# Design review: a minibinder for a bacterial MaoC-like domain-containing protein

A phenylalanine projects from a helix of this bacterial MaoC-like domain-containing protein, flanked by leucines and a proline. Beside that hydrophobic patch runs a strand bearing lysine, glutamine and arginine side chains.

Target sequence: MKQDIAHLLPELFSLLGQEVGVSDWKLIDQKSIDQFSELTGDAGPIHNDPELSRQIAPFGGTIVQGFMLLSCLTGLAKSLHFPQDKIAYRLNYGFDKVRIIKPVPVNSRIRARFHLKKLQTRGENGALMNLEVMMEVEGTKEPAIVADWLAFLKLSS

Starting binder, 63 residues: QQLEFDSARDAVDWLLRYLRDNGLSDDNADIYAVYDDDDDDDDDGRRFLSVSVGGTELLFVIR

The predicted pose of the binder on its target:
């Protein structure tokens, strides 16, 4: 007999309002920033030209693209401590909000903290999670990103 | 309305039965953690969850 979402929901209910993951630190170097610019077209002196960036902006060199920081969330979310054998797949469902709060200099280390803010049931085998995201930059107090990230879970039977 | 449960499993079982019994299987229930407004020091091991479905607001208390 196929099991319903009641199989996973008690664990998710128990995690509501709690931190559900903290990623490892990730270094973002100039090569990665340049590759993101080439892939996406999100380019300019403050991302790709350290000497000119120092002349025109107060960052001390280049900075990471704001959308690159967001794009890292999927990889950083590998830190989430959910039962993987009970999840058939996870889809990026978007955001209820995103704030890109401060520039992140090249060669910074970032990590993300995830809190399970809300659940929504979606049929017999699905749930929509609202993950509160705080992206930290090593050696600083203020986050680089605060977001309410929506993830759809399809549950294994 | 406030409902108390001994476990998250019991709360989920009740919610799913409630959805079926009231014809709400096509609706999505929204669940999030909350604090009781009457209890400034609510770290007694209980969990409070707000549940919204079909225009009904419920408070689940889980021990």

None of these binders has been made or tested; all structures and binding effects are predictions.

At the start, the binder's helix lies against target A6, L9, P10 and F13. Its second strand pairs with the backbone of target L119 and T121, and its third covers target F13 and L16. Mutations always refer to the binder, and each variant is compared with the parent sequence, the best design up to that point.

## The strand pairing and its flanks

The first variant combines I31W and R47Y. Binder I31 touches target F13, L16 and L119 and pairs with the L119 backbone, while binder R47 hydrogen bonds to the backbone of target F13, S14 and L16. If both mutations are made, the binder is predicted to bind worse. No reliable placement emerges. The indole may crowd the interface, or tyrosine may fail to replace arginine's hydrogen bonds.

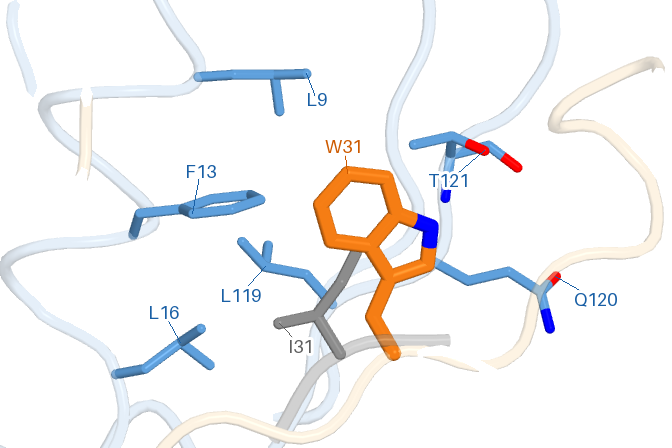
I31W, overlaid on the parent's pose near target F13, L16 and L119, with the old side chain gray, the new one orange and target residues blue. These views use one predicted model apiece and draw its polar contacts as dashes; the text follows the consensus of the predictions, so the two can differ.

R9E and A29M alter an arginine resting on target P10 and an alanine whose backbone bonds to target T121. The modelled interaction with the target benefits, and both mutations enter the parent sequence. Binder M29 keeps the pairing and reaches target L9, binder D26 and D27 gain backbone bonds to target T121 and G123, and binder E9 makes no lasting contact. Methionine plausibly fills hydrophobic space that alanine leaves open, though its effect cannot be separated from that of R9E.

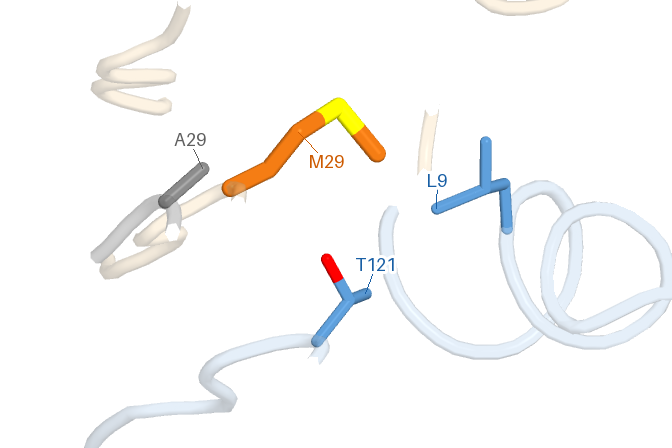
A29M with target L9 and T121.

N28M and D30Y replace polar residues of the second strand. Binder N28 hydrogen bonds to target T121 and R122, while binder D30 touches target K118, bonds to Q120 and forms a salt bridge with R122. Predicted binding after these mutations is much weaker. The complex has no dependable geometry, perhaps because bulkier, less polar side chains suit this charged face poorly.

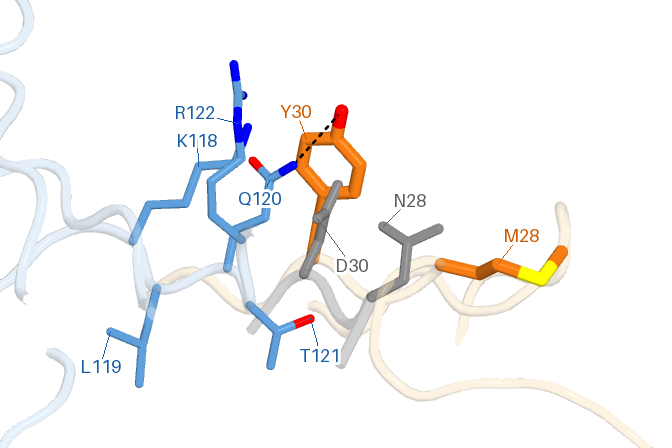
D30Y and N28M along target K118 to R122.

D26W, D30T, Y32W and L49V come together. Binder D26 bonds to target T121 and sits near the like charge of target D4, binder D30 bridges to target R122, binder Y32 leans on target K118, and binder L49 covers target F13 and L16. With these mutations, the binder is expected to bind about equally well, so the parent sequence stays. Binder W26 lies against target D4 and A6, binder W32 and V49 keep their predecessors' partners, and the threonine loses the salt bridge and the bond to target Q120. Relief of repulsion may offset the lost polar contacts.

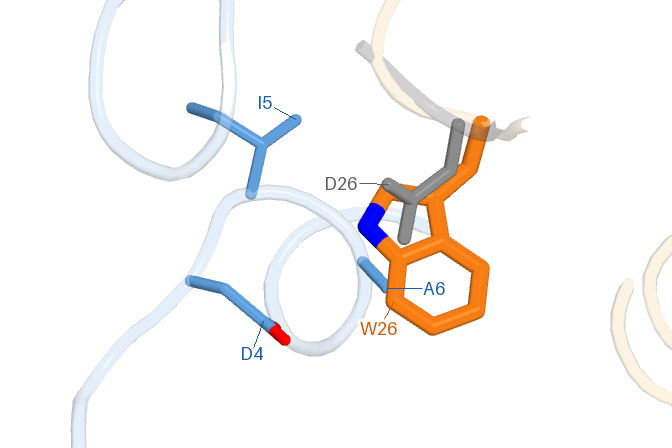
D26W with target D4, I5 and A6.

D26E and D30Q change the same aspartates, one near target D4 and the other engaging target K118, Q120 and R122. The computed interaction suffers. Binder E26 reaches target I5 but still faces a like charge, and binder Q30 hydrogen bonds to target K118 without bridging to R122. A likely reading is that this variant gives up an attraction while keeping the repulsion.

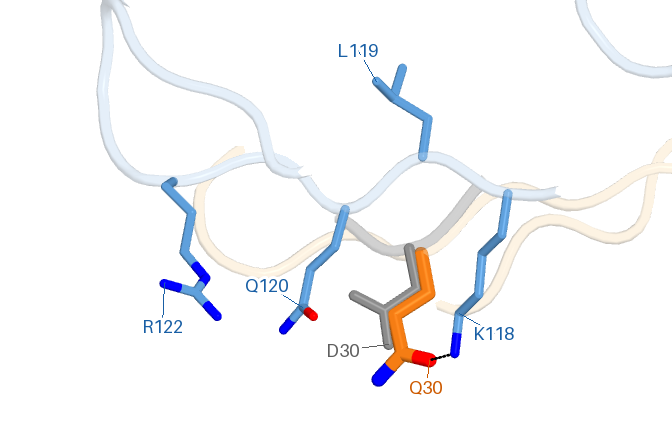
D30Q with target K118, Q120 and R122.

## The hydrophobic patch around target F13 and L16

A11I and V12F enlarge neighbors on the binder's helix: the alanine touches target F13, and the valine sits among target L9, P10 and F13. Binding after the pair is predicted to be weaker. The binder cannot be placed with confidence, which suggests that the helices have little room between them for extra bulk.

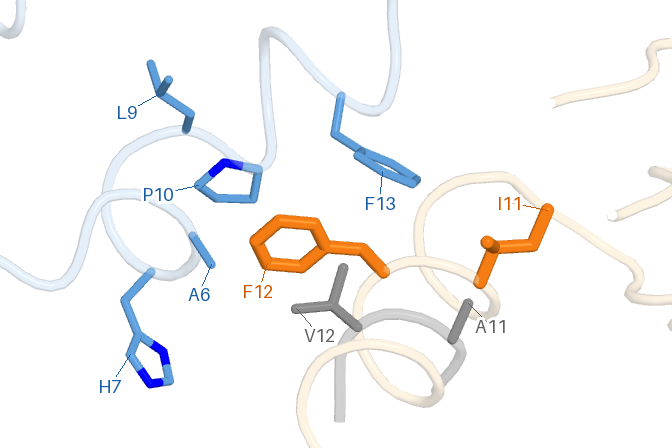
V12F and A11I with target L9, P10 and F13.

R47K and L49I are conservative mutations in the third strand, where the arginine bonds to the backbone of target F13 and L16 and the leucine rests on the same residues. If they are made, the binder is predicted to bind better, and both are carried forward. Binder K47 bonds to the backbone of target F13, S14 and L16 and also lies against target L16, while binder I49 keeps the hydrophobic contacts. Lysine's compact ammonium group may suit the carbonyls at the end of the target helix, although isoleucine could contribute too.

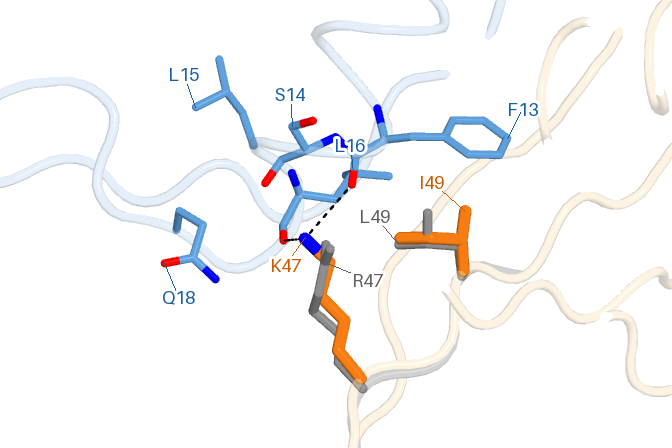
R47K and L49I with target F13, S14 and L16.

L16I and A33G affect binder L16, which touches target A6, and binder A33, which touches target L16. The predicted interaction suffers greatly. Both new residues only graze those partners. Besides the thinner packing, glycine may loosen the strand, and beta-branched isoleucine may suit the helix less well.

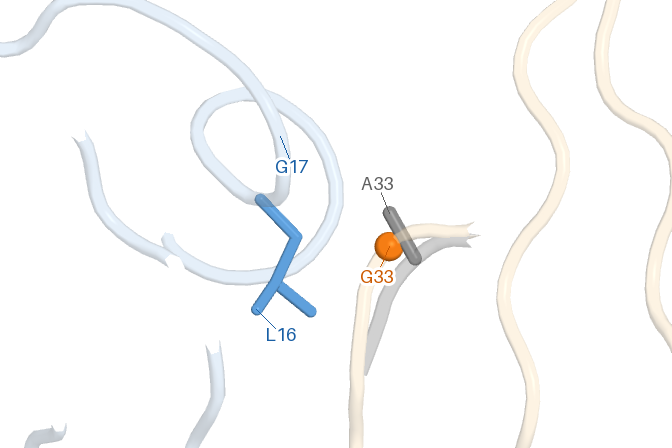
A33G with target L16 and G17.

Y32W and Y35Q replace a tyrosine lying on target K118 and another that merely brushes target L16, G17 and Q18. Modelled binding after these mutations is about the same, and neither is kept. Binder W32 still meets target K118, while binder Q35 has no persistent partner. Either aromatic ring seems able to cover the lysine's aliphatic stem, and position 35 appears peripheral.

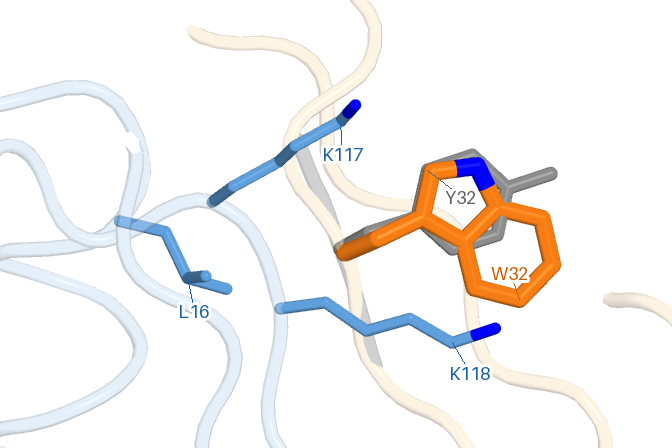
Y32W with target L16, K117 and K118.

L15H and Y32I change a binder leucine in slight contact with target L9 and F13, along with the tyrosine on target K118. With both in place, the binder is expected to bind far worse. No convincing bound arrangement is found. Histidine may disturb the hydrophobic face of the binder's helix, or isoleucine may be a poor substitute for a flat ring.

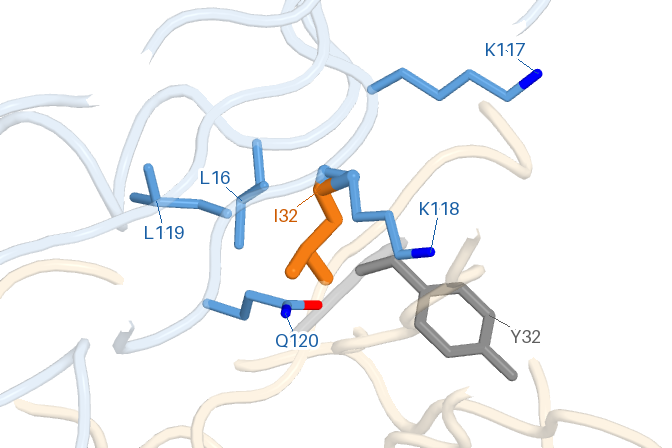
Y32I with target K117, K118 and Q120.

## Where the binder's helix and sheet meet the target

D26G, M29R, I31A and I49L span the loop and sheet. Binder D26 and M29 bond to target T121, with the methionine also touching target L9. Binder I31 contacts target L12 and L16 and pairs with L119, and binder I49 covers target F13 and L16. The computed interaction suffers badly, and the binder's position is uncertain. Leucine at 49 is tolerated in earlier parents, so a charge beside target L9 and a cavity at binder position 31 are likelier causes.

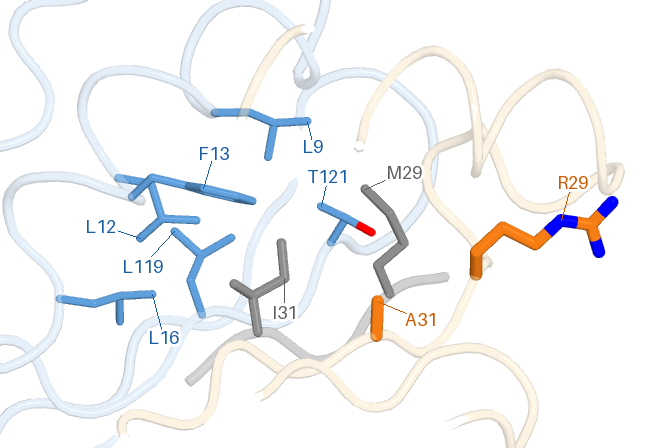
I31A and M29R, overlaid on the parent's pose near target L9, L12, L16 and T121.

Another variant carries A11L, V12Y, M29S and Y32W. In the parent sequence, positions 11 and 12 together cover target L9, P10 and F13, the methionine meets target L9 and T121, and the tyrosine meets target K118. Predicted binding after these mutations is much weaker, with no trustworthy placement. Since Y32W appears in neutral variants, suspicion falls on a crowded helix and the missing methionine.

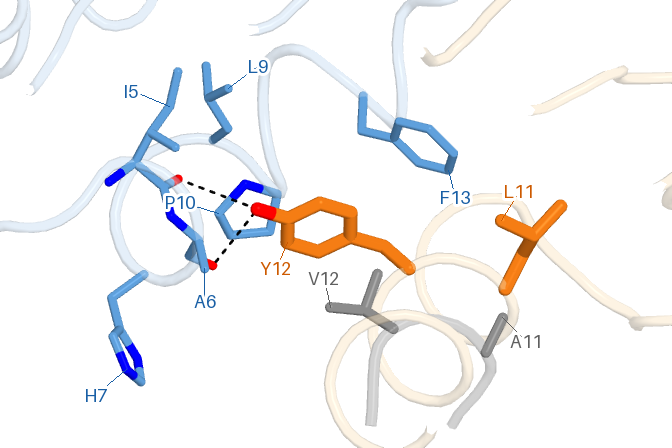
V12Y and A11L with target A6, L9, P10 and F13.

A33P and F48R replace the alanine against target L16 and a phenylalanine with no regular target contact. If both are introduced, the binder is predicted to bind far worse. Binder P33 touches target L16 and G17, binder R48 remains unengaged, and binder K47 loses its bond to target F13. These contacts hardly explain so large a drop. Proline lacks a backbone NH and may distort the sheet, while F48R may harm the fold.

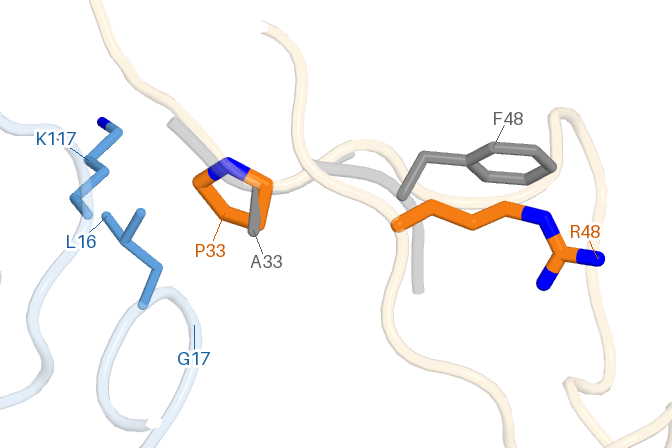
A33P and F48R with target L16, G17 and K117.

Y32D and A33I alter adjacent residues that rest on target K118 and L16, respectively. The modelled interaction suffers severely. Binder D32 now meets target Q120, and binder I33 contacts target L9, L12, F13 and L16 while pairing with target L119, normally the partner of binder I31. The strand appears to have slipped in register, and isoleucine's broad contacts do not seem to compensate.

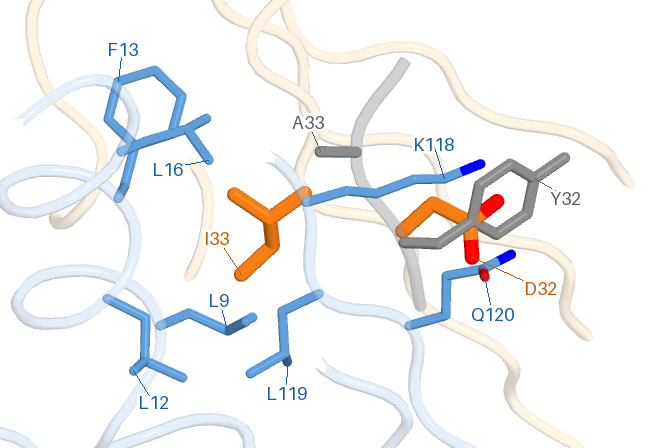
A33I and Y32D, with the parent overlaid on the variant's pose, near target F13, L16, L119 and Q120.

V12Y and M29N change the valine among target L9, P10 and F13 and the methionine at target L9 and T121. Binding after this pair is computed to be much weaker. Binder Y12 keeps valine's partners, but the binder shifts: its N29 scarcely reaches target T121, and its I31 takes over that backbone pairing. The ring may push the helix aside, or asparagine may leave the strand without a hydrophobic anchor.

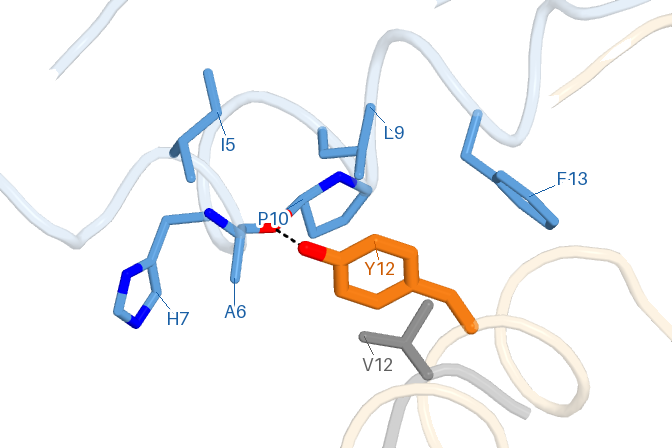
V12Y with target L9, P10 and F13.

## The end of the target helix and the polar rim

K47I and I49E replace the lysine bonded to the backbone of target F13, S14 and L16 and the isoleucine covering target F13 and L16. With these mutations, the binder is expected to bind far worse. Binder I47 has no stable contact, and binder E49 touches only target F13. The likely costs are lost hydrogen bonds and a carboxylate placed against a hydrophobic surface.

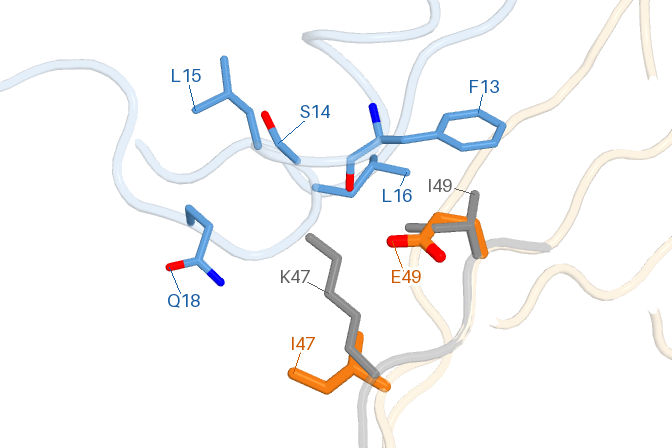
K47I and I49E with target F13, S14 and L16.

Q2K, A8N, S50R and S52E arrive together. Of the old residues, only binder A8 consistently touches the target, at P10. The predicted interaction benefits, and all four mutations join the parent sequence. Binder N8 lies against target F13, and the backbones of binder D27 and M29 gain bonds to target R122. The new charged residues make no steady target contact but might stabilize the binder's sheet, so the gain cannot be assigned to A8N alone.

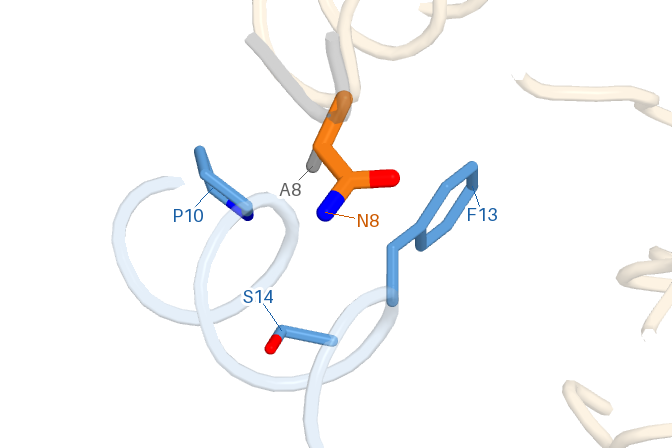
A8N with target P10, F13 and S14.

D30K and V51A change an aspartate that now forms salt bridges with target K118 and R122 and bonds to Q120, plus a valine that skims target F13. Predicted binding after these mutations is weaker. Binder K30 retains only a contact with target Q120, binder A51 loses touch with the target, and binder D27 loses its backbone pairing with target R122 and G123. Reversing the charge between basic target residues is the likelier cause.

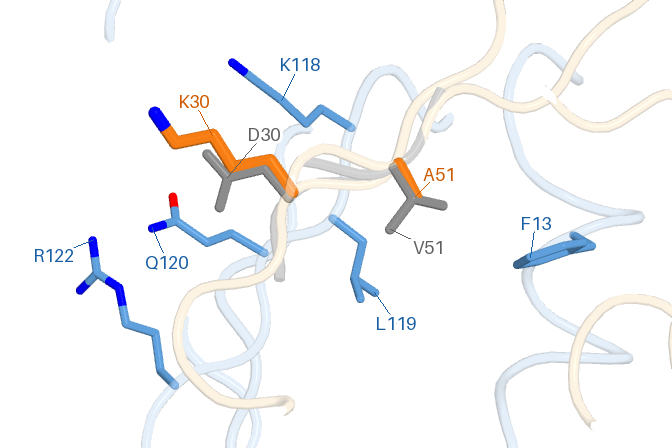
D30K and V51A with target F13, K118, Q120 and R122.

## The whole interface

The best design carries Q2K, A8N, R9E, A29M, R47K, L49I, S50R and S52E. It is predicted to bind far better than the starting binder, and its interface is modelled with confidence.

Final sequence: QKLEFDSNEDAVDWLLRYLRDNGLSDDNMDIYAVYDDDDDDDDDGRKFIRVEVGGTELLFVIR

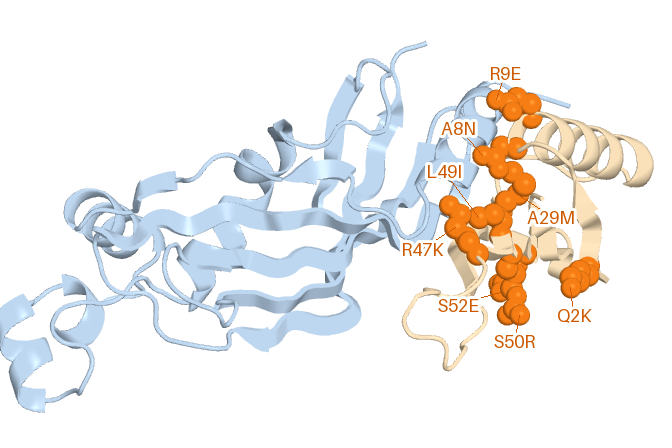
The final complex, with the target pale blue, the binder pale orange and side chains that differ from the start shown as orange spheres.

The predictions favor a binder whose backbone, from position 26 to 31, bonds along target L119 to G123, with fitted hydrophobic side chains alongside. These are binder M29 against target L9, binder I31 against target L12, binder A33 against target L16, and an aliphatic residue at binder position 49 over target F13 and L16. Binder N8, A11, V12 and F60 also surround target F13, with small side chains preferred at 11 and 12, and binder L16 meets target A6. At the rim, the models favor aspartate at binder position 30 between target K118 and R122, an aromatic ring at 32, and lysine at 47 for the carbonyls ending the target helix.

Because every variant combines mutations, these preferences remain inferences. On that basis, the predictions argue against bulk at binder positions 11 and 12, a much larger or smaller residue at 31, and glycine, proline or isoleucine at 33. They also disfavor polar or charged side chains at 15, 29 and 49, a positive charge at 30, and loss of the positive charge at 47.